The target is an archaeal MoaD family protein: MTSIVFRTFGNISAITKQNQMSMEFEGCTAEDFLNKLIEEFGEDMKKILFPGGSLSDLIFILINGRNIEGLEGLETKIKDGDTVSVLPMTAGG

The starting binder is a nanobody, numbered sequentially along its chain: DVQLQESGGGLVQAGGSLRLSCAASGSISDDAAFGWWRQAPGKEREFVARILRTGTTVLADSVKGRFTISIDSAENTLALQMNRLKPEDTAVYYCHAAQEGLYWGQGTQVTVSS

Modelled complex:
């Protein structure tokens, strides 16, 4: 179990109904965390994150302020106590 | 906080070109993503292009081959080169940034006459 602080923005916050929450998930990667988000929040979350079956080009995932695109992508490791932000670069907002 | 200011909008005939600029100021992260969105009258704001500070870009299908997005990281200036403009490109164009927050400029009008 990996324990993190999840920060939400834009239409992600509309689904979670909060802008920040503590979460625990099985595994240790960004992909494992995103799978947990889909498990917790369902199809609406899945459609935002994976509209065509792969991570949307308009969703940015930051681990302690660092974009996973500059790290290992979806295989980037998340540690206990990390802050994970999911930023939707969308029209709403 | 980040502040974004667009410039370069105007009137142009179909087939013409414009270059939009967006000056970013404030506390800008090395991990920020920047982009352009547009809103035509009576329509929802739509994605045009985005760029990571590493130079990696994505463009909307409707503008691929006509528009180019670039960023000058030393100047924190985002640019959108728009070529072969069409009347359907008429919109207010917004600069956007994502970096532990979502930030928007005030918009610049682009009008393409037939």
């Amino acid at each position: 179990m990996t324990s993190i602080v999840f920060r939400t923005f834009g239409n992600i916050s509309a689904i979670t109904k909060q802008n920040q929450m503590s979460m625990e998930f099985e595994g240790c990667t960004a992909e494992d965390f995103l799978n947990k988000l889909i498990e917790e929040f369902g199809e609406d979350m899945k459609k935002i994150l994976f509209p065509g079956g792969s991570l949307s080009d308009l969703i940015f995932i930051l681990i302690n302020g660092r974009n996973i695109e500059g790290l290992e992508g979806l295989e980037t490791k998340i540690k206990d106590g990390d802050t994970v932000s999911v930023l939707p670069m969308t029209a709403g907002g | 906080d980040v502040q974004l200011q667009e410039s370069g909008g105007g009137l142009v005939q179909a087939g013409g070109s414009l270059r939009l600029s967006c000056a970013a100021s404030g506390s800008i992260s090395d991990d920020a993503a920047f982009g352009w969105w547009r809103q035509a009258p009576g329509k929802e704001r739509e994605f045009v292009a985005r760029i990571l500070r590493t130079g990696t870009t994505v463009l909307a299908d409707s503008v691929k081959g006509r528009f180019t997005i670039s960023i000058d990281s030393a100047e924190n200036t985002l640019a959108l080169q728009m070529n072969r403009l069409k009347p359907e490109d008429t919109a207010v164009y917004y600069c956007h940034a994502a970096q532990e927050g979502l930030y928007w400029g005030q918009g610049t009008q682009v009008t393409v006459s037939s």

All structures and binding outcomes here are computed predictions, not experimental measurements.

## Variant 1

Leu52Ile/His96Gln alters two binder loops. Leu52 in CDR2 rests against target Phe60 and Glu69, and His96 in CDR3 against target Met89. The change is predicted to enhance affinity, and this variant becomes the parent sequence. Both new residues keep those contacts, while Gln96 adds a hydrogen bond to the target's Thr90 backbone and binder Arg50 gains a salt bridge to Glu69. These links may outweigh contacts lost by binder Glu100 and Leu102.

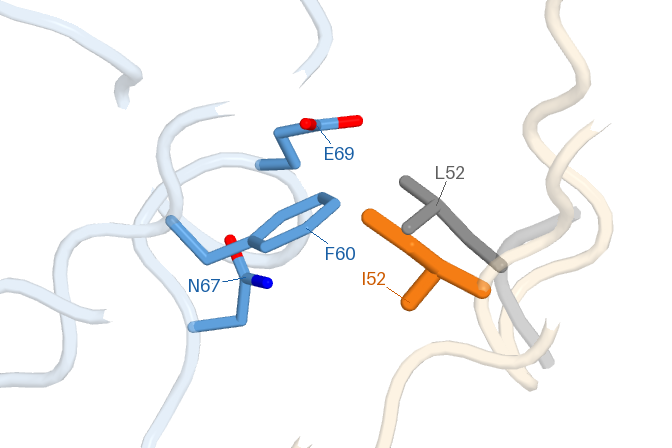
Leu52Ile beside target Phe60, Asn67 and Glu69, with the old side chain gray, the new one orange and target residues blue. The close-ups each come from a single predicted structure, whose polar contacts are dashed; some don't hold up in repeat predictions, and the text doesn't count them.

## Variant 2

Gln99Trp/Glu100Asp changes CDR3, where Gln99 grazes target Leu87 and Glu100 forms a salt bridge with target Arg7 and touches Phe9. The target is expected to be bound worse than by the parent sequence. Neither replacement makes much contact, and aspartate is probably too short to maintain the bridge.

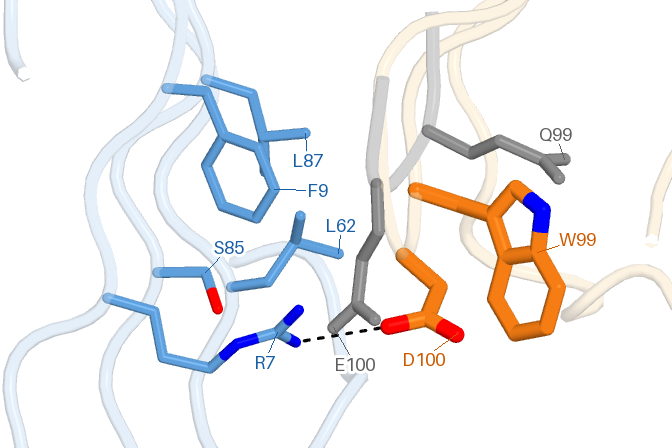
Gln99Trp/Glu100Asp near target Arg7, Phe9, Leu62 and Leu87.

## Variant 3

Ile52Arg/Ala98Leu replaces the isoleucine on target Phe60 and Glu69 and a CDR3 alanine on target Met89. This variant is predicted to bind far less avidly than the parent sequence. No reliable complex emerges, so crowding by the larger side chains is only a conjecture.

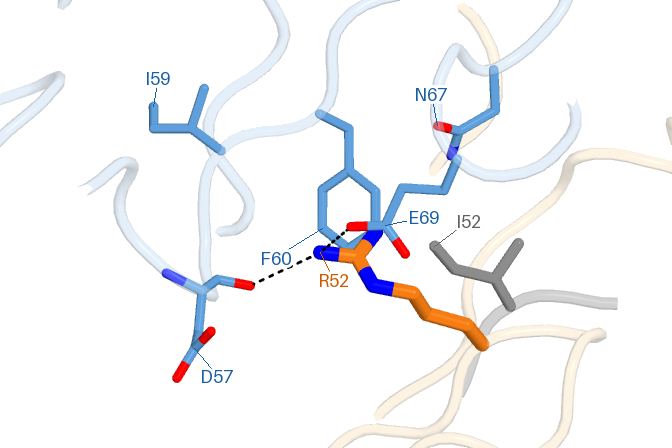
Ile52Arg near target Phe60, Asn67 and Glu69.

## Variant 4

Phe34Leu/Thr54Val changes two marginal contacts: Phe34 in CDR1 brushes target Met89, and Thr54 in CDR2 brushes target Gly70. In the model, this variant binds better, and it becomes the parent sequence. Val54 now packs against Gly70, while Leu34 stays peripheral. Binder Asp31 and Ile52 gain contacts with target Asn67, as does binder Arg45 with target Ala91. Nonpolar packing by valine or a subtle loop adjustment could explain the gain.

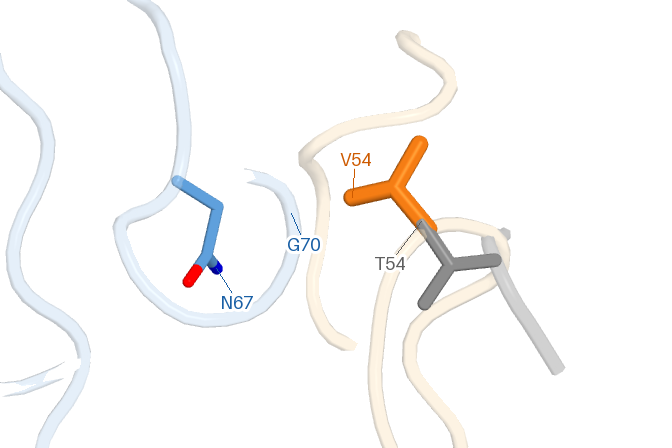
Thr54Val beside target Asn67 and Gly70.

## Variant 5

Ile52Leu/Gln96Phe replaces the isoleucine on target Phe60, Asn67 and Glu69, and the glutamine contacting target Met89 and Thr90. The change is predicted to reduce affinity. Leu52 misses Asn67, and binder Thr56 loses a backbone hydrogen bond to Glu69. Phe96 still meets Met89, but its ring cannot replace the hydrogen bond to Thr90. Any of these losses may contribute.

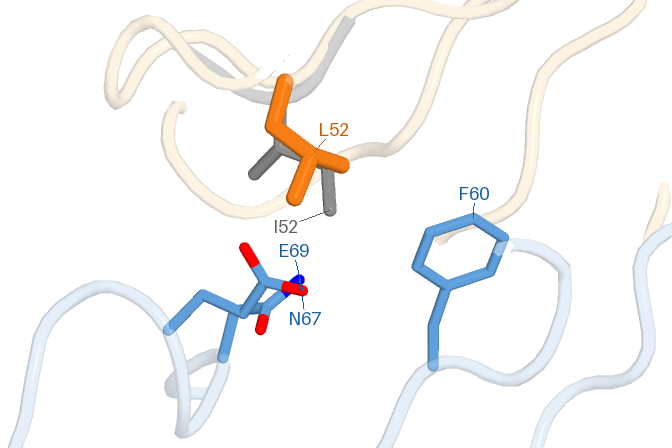
Ile52Leu beside target Phe60, Asn67 and Glu69.

## Variant 6

Gly55Gln/Gln99Arg enlarges residues that skim target Glu69 and Leu87, respectively. The target is expected to be bound far worse than by the parent sequence. Neither new side chain finds a firm partner, and binder Val54 and Thr56 lose contacts with target Gly70 and Glu69. Glycine may permit a CDR2 backbone shape that glutamine disfavors.

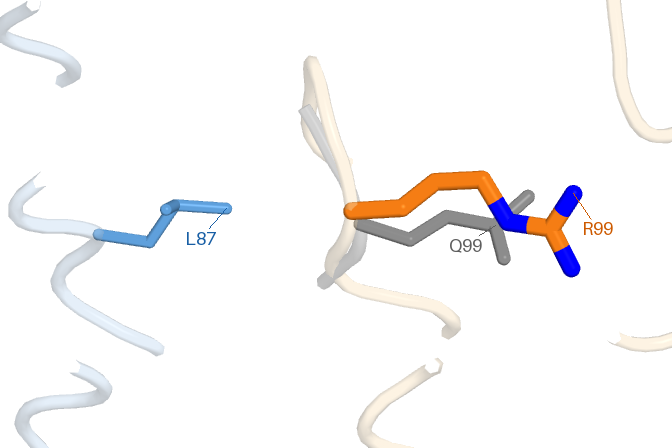
Gln99Arg beside target Leu87.

## Variant 7

Ile52Tyr/Glu100Tyr introduces two aromatic rings. In the current parent sequence, Ile52 covers the target's Phe60 patch, while Glu100 pairs with target Arg7, touches Leu62 and hydrogen-bonds to Ser85. The variant is predicted to bind far less avidly. Its placement on the target is uncertain, but added bulk and lost charge are plausible causes.

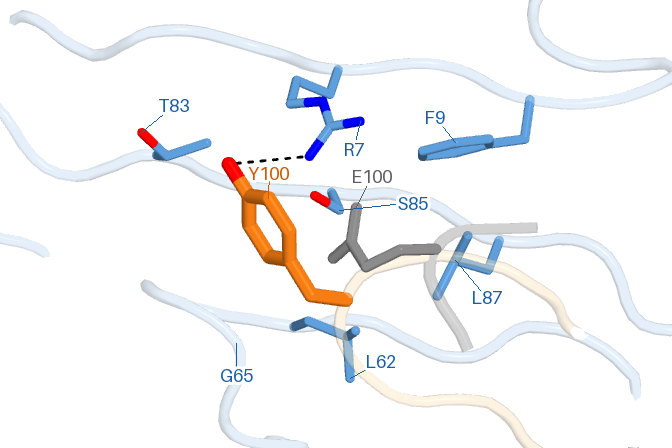
Glu100Tyr near target Arg7, Phe9, Leu62 and Ser85.

## Variant 8

Asp31Tyr/Glu100Leu removes two acids: Asp31 in CDR1, which pairs with target Arg66 and hydrogen-bonds to Asn67, and Glu100, the partner of target Arg7. Modelled binding is far worse. Tyr31 makes no stable contact, and Leu100 rests only on target Phe9. Losing both salt bridges probably accounts for much of the decline.

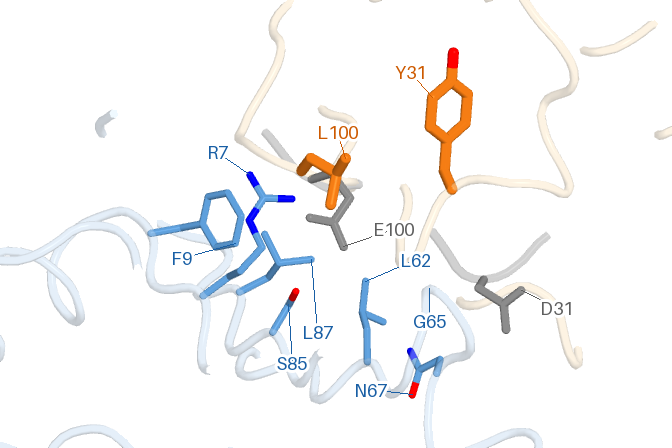
Asp31Tyr/Glu100Leu near target Arg7, Phe9 and Asn67.

## Variant 9

Asp31Glu/Gly101Ser lengthens the acid facing target Arg66 and Asn67 and replaces a CDR3 glycine that grazes target Phe9 and Leu87. The change is predicted to be roughly affinity-neutral, and the parent sequence is retained. Glu31 preserves the salt bridge and hydrogen bonds, while Ser101 only brushes Phe9. Position 31 appears to accept either acid.

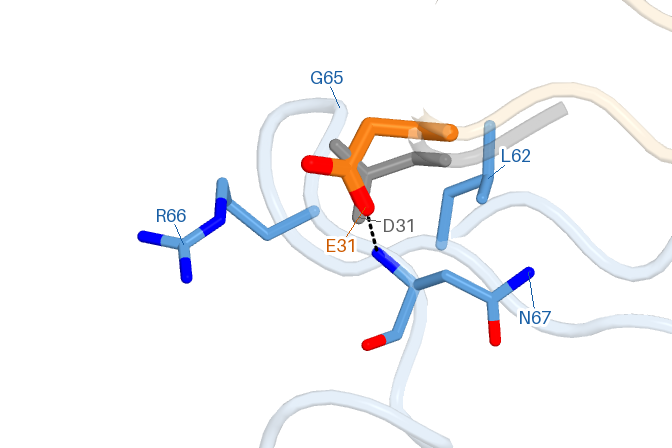
Asp31Glu beside target Arg66 and Asn67.

## Variant 10

Gly35Glu/Gly101Arg puts charges in place of glycines lying lightly against target Met89 and against target Phe9 and Leu87, respectively. The target is expected to be bound far worse than by the parent sequence. The model finds no dependable binding arrangement. Large charged groups may suit these nonpolar surroundings poorly.

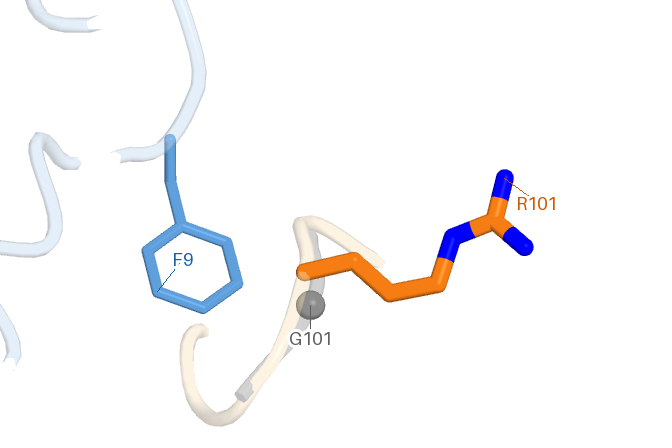
Gly101Arg, overlaid on the parent's pose, near target Phe9.

## Variant 11

Gly35Asp/Ile52Asn replaces the glycine near target Met89 and the isoleucine on target Phe60, Asn67 and Glu69. This variant is predicted to bind far less avidly, and its position on the target is unresolved. Burying polar groups against methionine and phenylalanine would plausibly be costly.

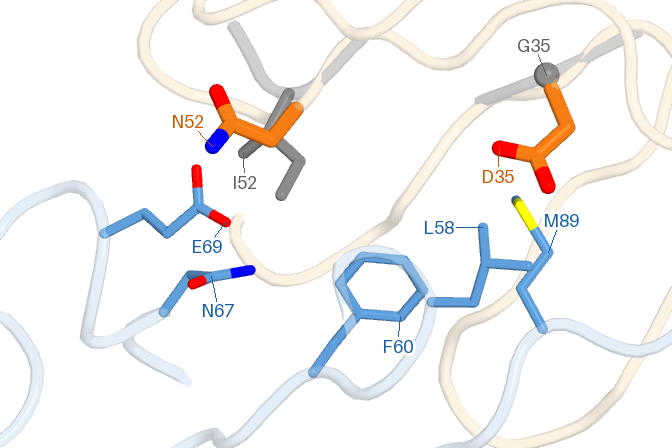
Gly35Asp/Ile52Asn, overlaid on the parent's pose, near target Phe60 and Met89.

## Variant 12

Leu34Phe/Leu102Ile changes leucines that lightly touch the target, the first at Met89 and the second at Gly10 and Pro88. In the model, this variant binds worse. Both replacements remain peripheral, so their own contacts do not explain the result. The effect may be indirect, since binder Asp31 and Thr56 lose backbone hydrogen bonds to the target.

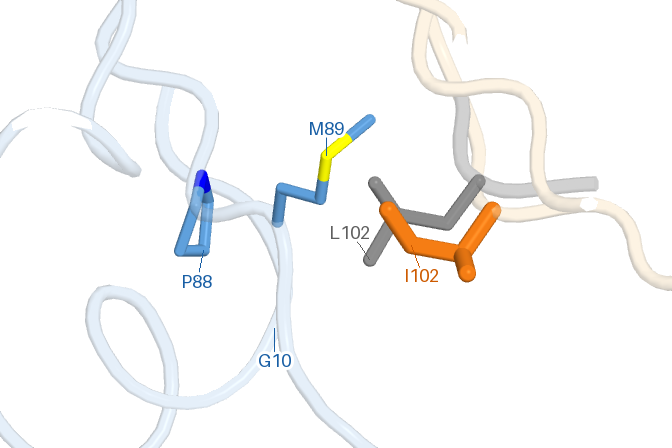
Leu102Ile beside target Gly10, Pro88 and Met89.

## Variant 13

Glu100Lys/Leu102Thr reverses the charge paired with target Arg7 and shortens the leucine skimming target Gly10 and Pro88. The change is predicted to reduce affinity. Lys100 loses the salt bridge and the hydrogen bond to target Ser85, while Thr102 stays marginal. Lysine's inability to pair with arginine is a likely cause.

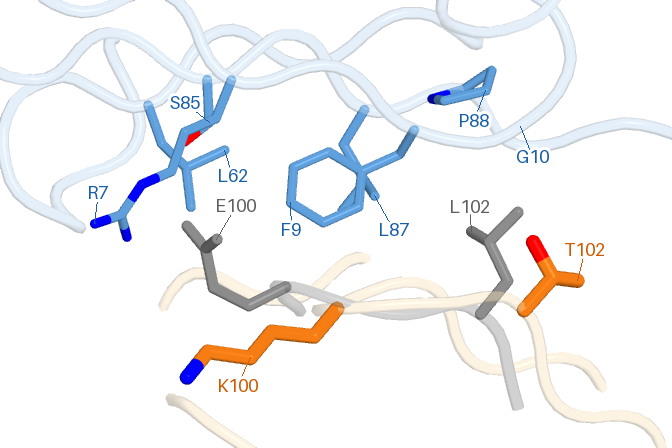
Glu100Lys/Leu102Thr near target Arg7, Ser85 and Pro88.

## Variant 14

Gly35Val/Ile52Val enlarges the glycine beside target Met89 and trims the isoleucine on target Phe60, Asn67 and Glu69. The target is expected to be bound worse than by the parent sequence. Val52 keeps the same partners and Val35 packs against Met89, but binder Arg50 loses its contact with Met89 and Gln96 its bond to target Thr90. The new packing may displace more useful interactions.

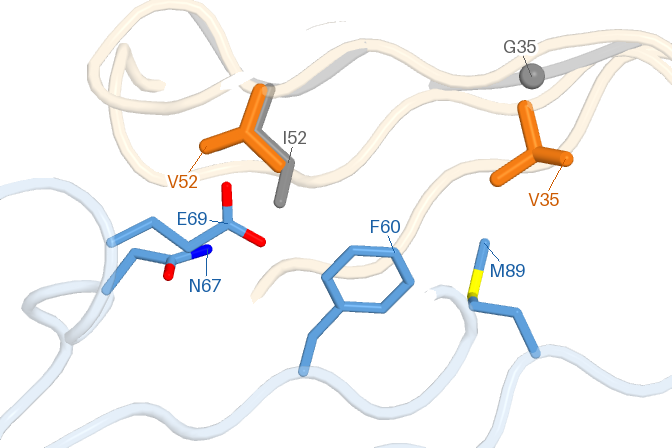
Gly35Val/Ile52Val near target Phe60, Asn67, Glu69 and Met89.

## Variant 15

Arg50Glu/Gly101Leu alters CDR2 and CDR3. Arg50 pairs with target Glu69, hydrogen-bonds to the Asp57 backbone and lies against Phe60 and Met89, while binder Gly101 grazes target Phe9 and Leu87. The variant is predicted to bind far less avidly. No trustworthy complex results, perhaps because Glu50 would repel the target's Asp57 and Glu69.

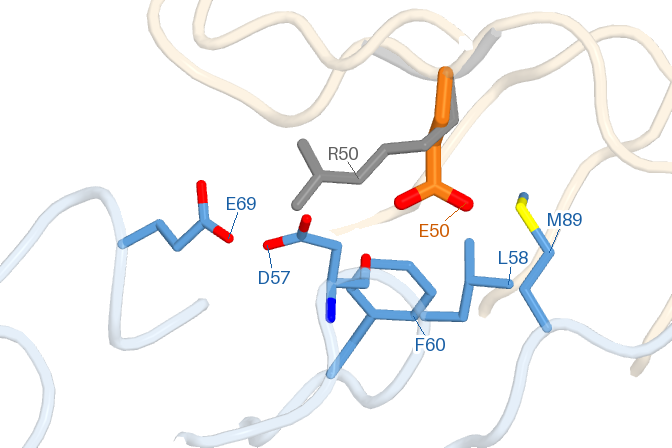
Arg50Glu, overlaid on the parent's pose, near target Asp57, Phe60, Glu69 and Met89.

## Variant 16

Leu34Phe/Glu100Gln changes the leucine brushing target Met89 and neutralizes the acid paired with target Arg7. Modelled binding is worse. Gln100 hydrogen-bonds to Arg7, probably a poorer link than the salt bridge. As in variant 12, binder Asp31 loses a backbone hydrogen bond to target Asn67, hinting that Phe34 also affects CDR1.

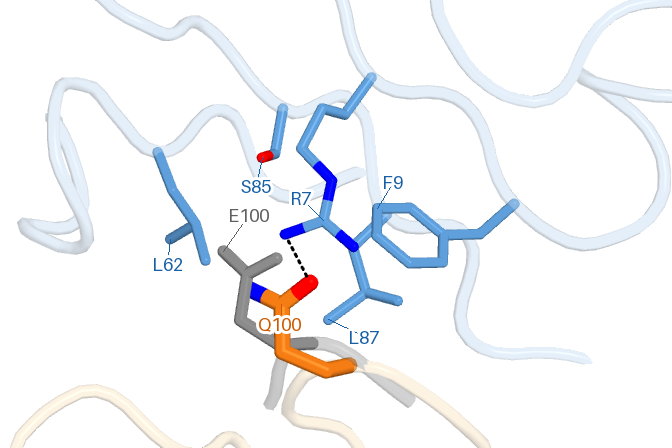
Glu100Gln beside target Arg7, Phe9 and Ser85.

## Variant 17

Leu34Ile/Gly35Asp changes neighboring CDR1 residues, both in faint contact with target Met89. The change is predicted to reduce affinity greatly. As with the other variants carrying an acid at position 35, the binder cannot be placed reliably, which suggests that negative charge is poorly tolerated there.

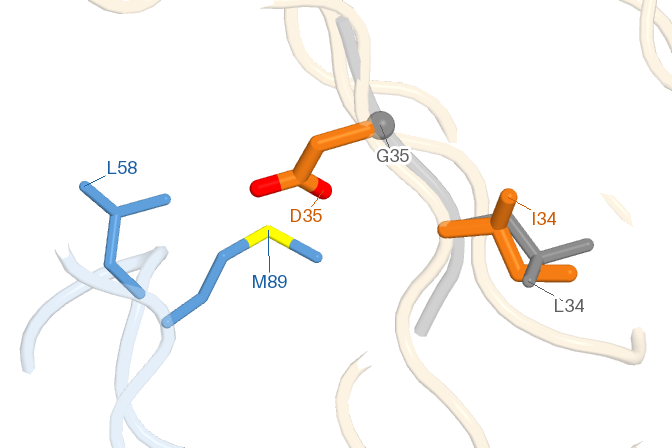
Leu34Ile/Gly35Asp, overlaid on the parent's pose, near target Leu58 and Met89.

## What the predictions favor

The best design is variant 4, which carries Phe34Leu/Leu52Ile/Thr54Val/His96Gln: DVQLQESGGGLVQAGGSLRLSCAASGSISDDAALGWWRQAPGKEREFVARIIRVGTTVLADSVKGRFTISIDSAENTLALQMNRLKPEDTAVYYCQAAQEGLYWGQGTQVTVSS

Its interface is modelled with confidence, and its predicted binding is far better than that of the starting nanobody.

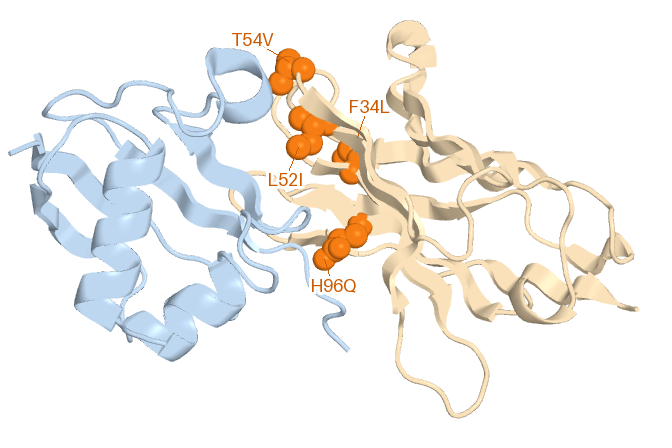
The final complex, with the target pale blue, the binder pale orange and side chains that differ from the start as orange spheres.

The predictions favor nonpolar packing supported by matched charges. Binder framework residues Trp37 and Phe47 cover target Leu58, with Trp37 also meeting Met89 and joining Trp104 on target Ala91, although none of these was varied. The favored charges are either acid at binder position 31 for target Arg66, arginine at 50 for target Glu69, and glutamate at 100 for target Arg7. Isoleucine at 52 suits the target's Phe60 patch, valine at 54 meets Gly70, and glutamine at 96 reaches the Thr90 backbone. Leucine at 34 may help indirectly.

The predictions disfavor replacing binder Gly35 or Gly55, placing bulky or polar residues at 52, reversing the charge at 50, and shortening or removing the acid at 100. Because every variant pairs two mutations, these preferences are inferences, firmest where several variants agree.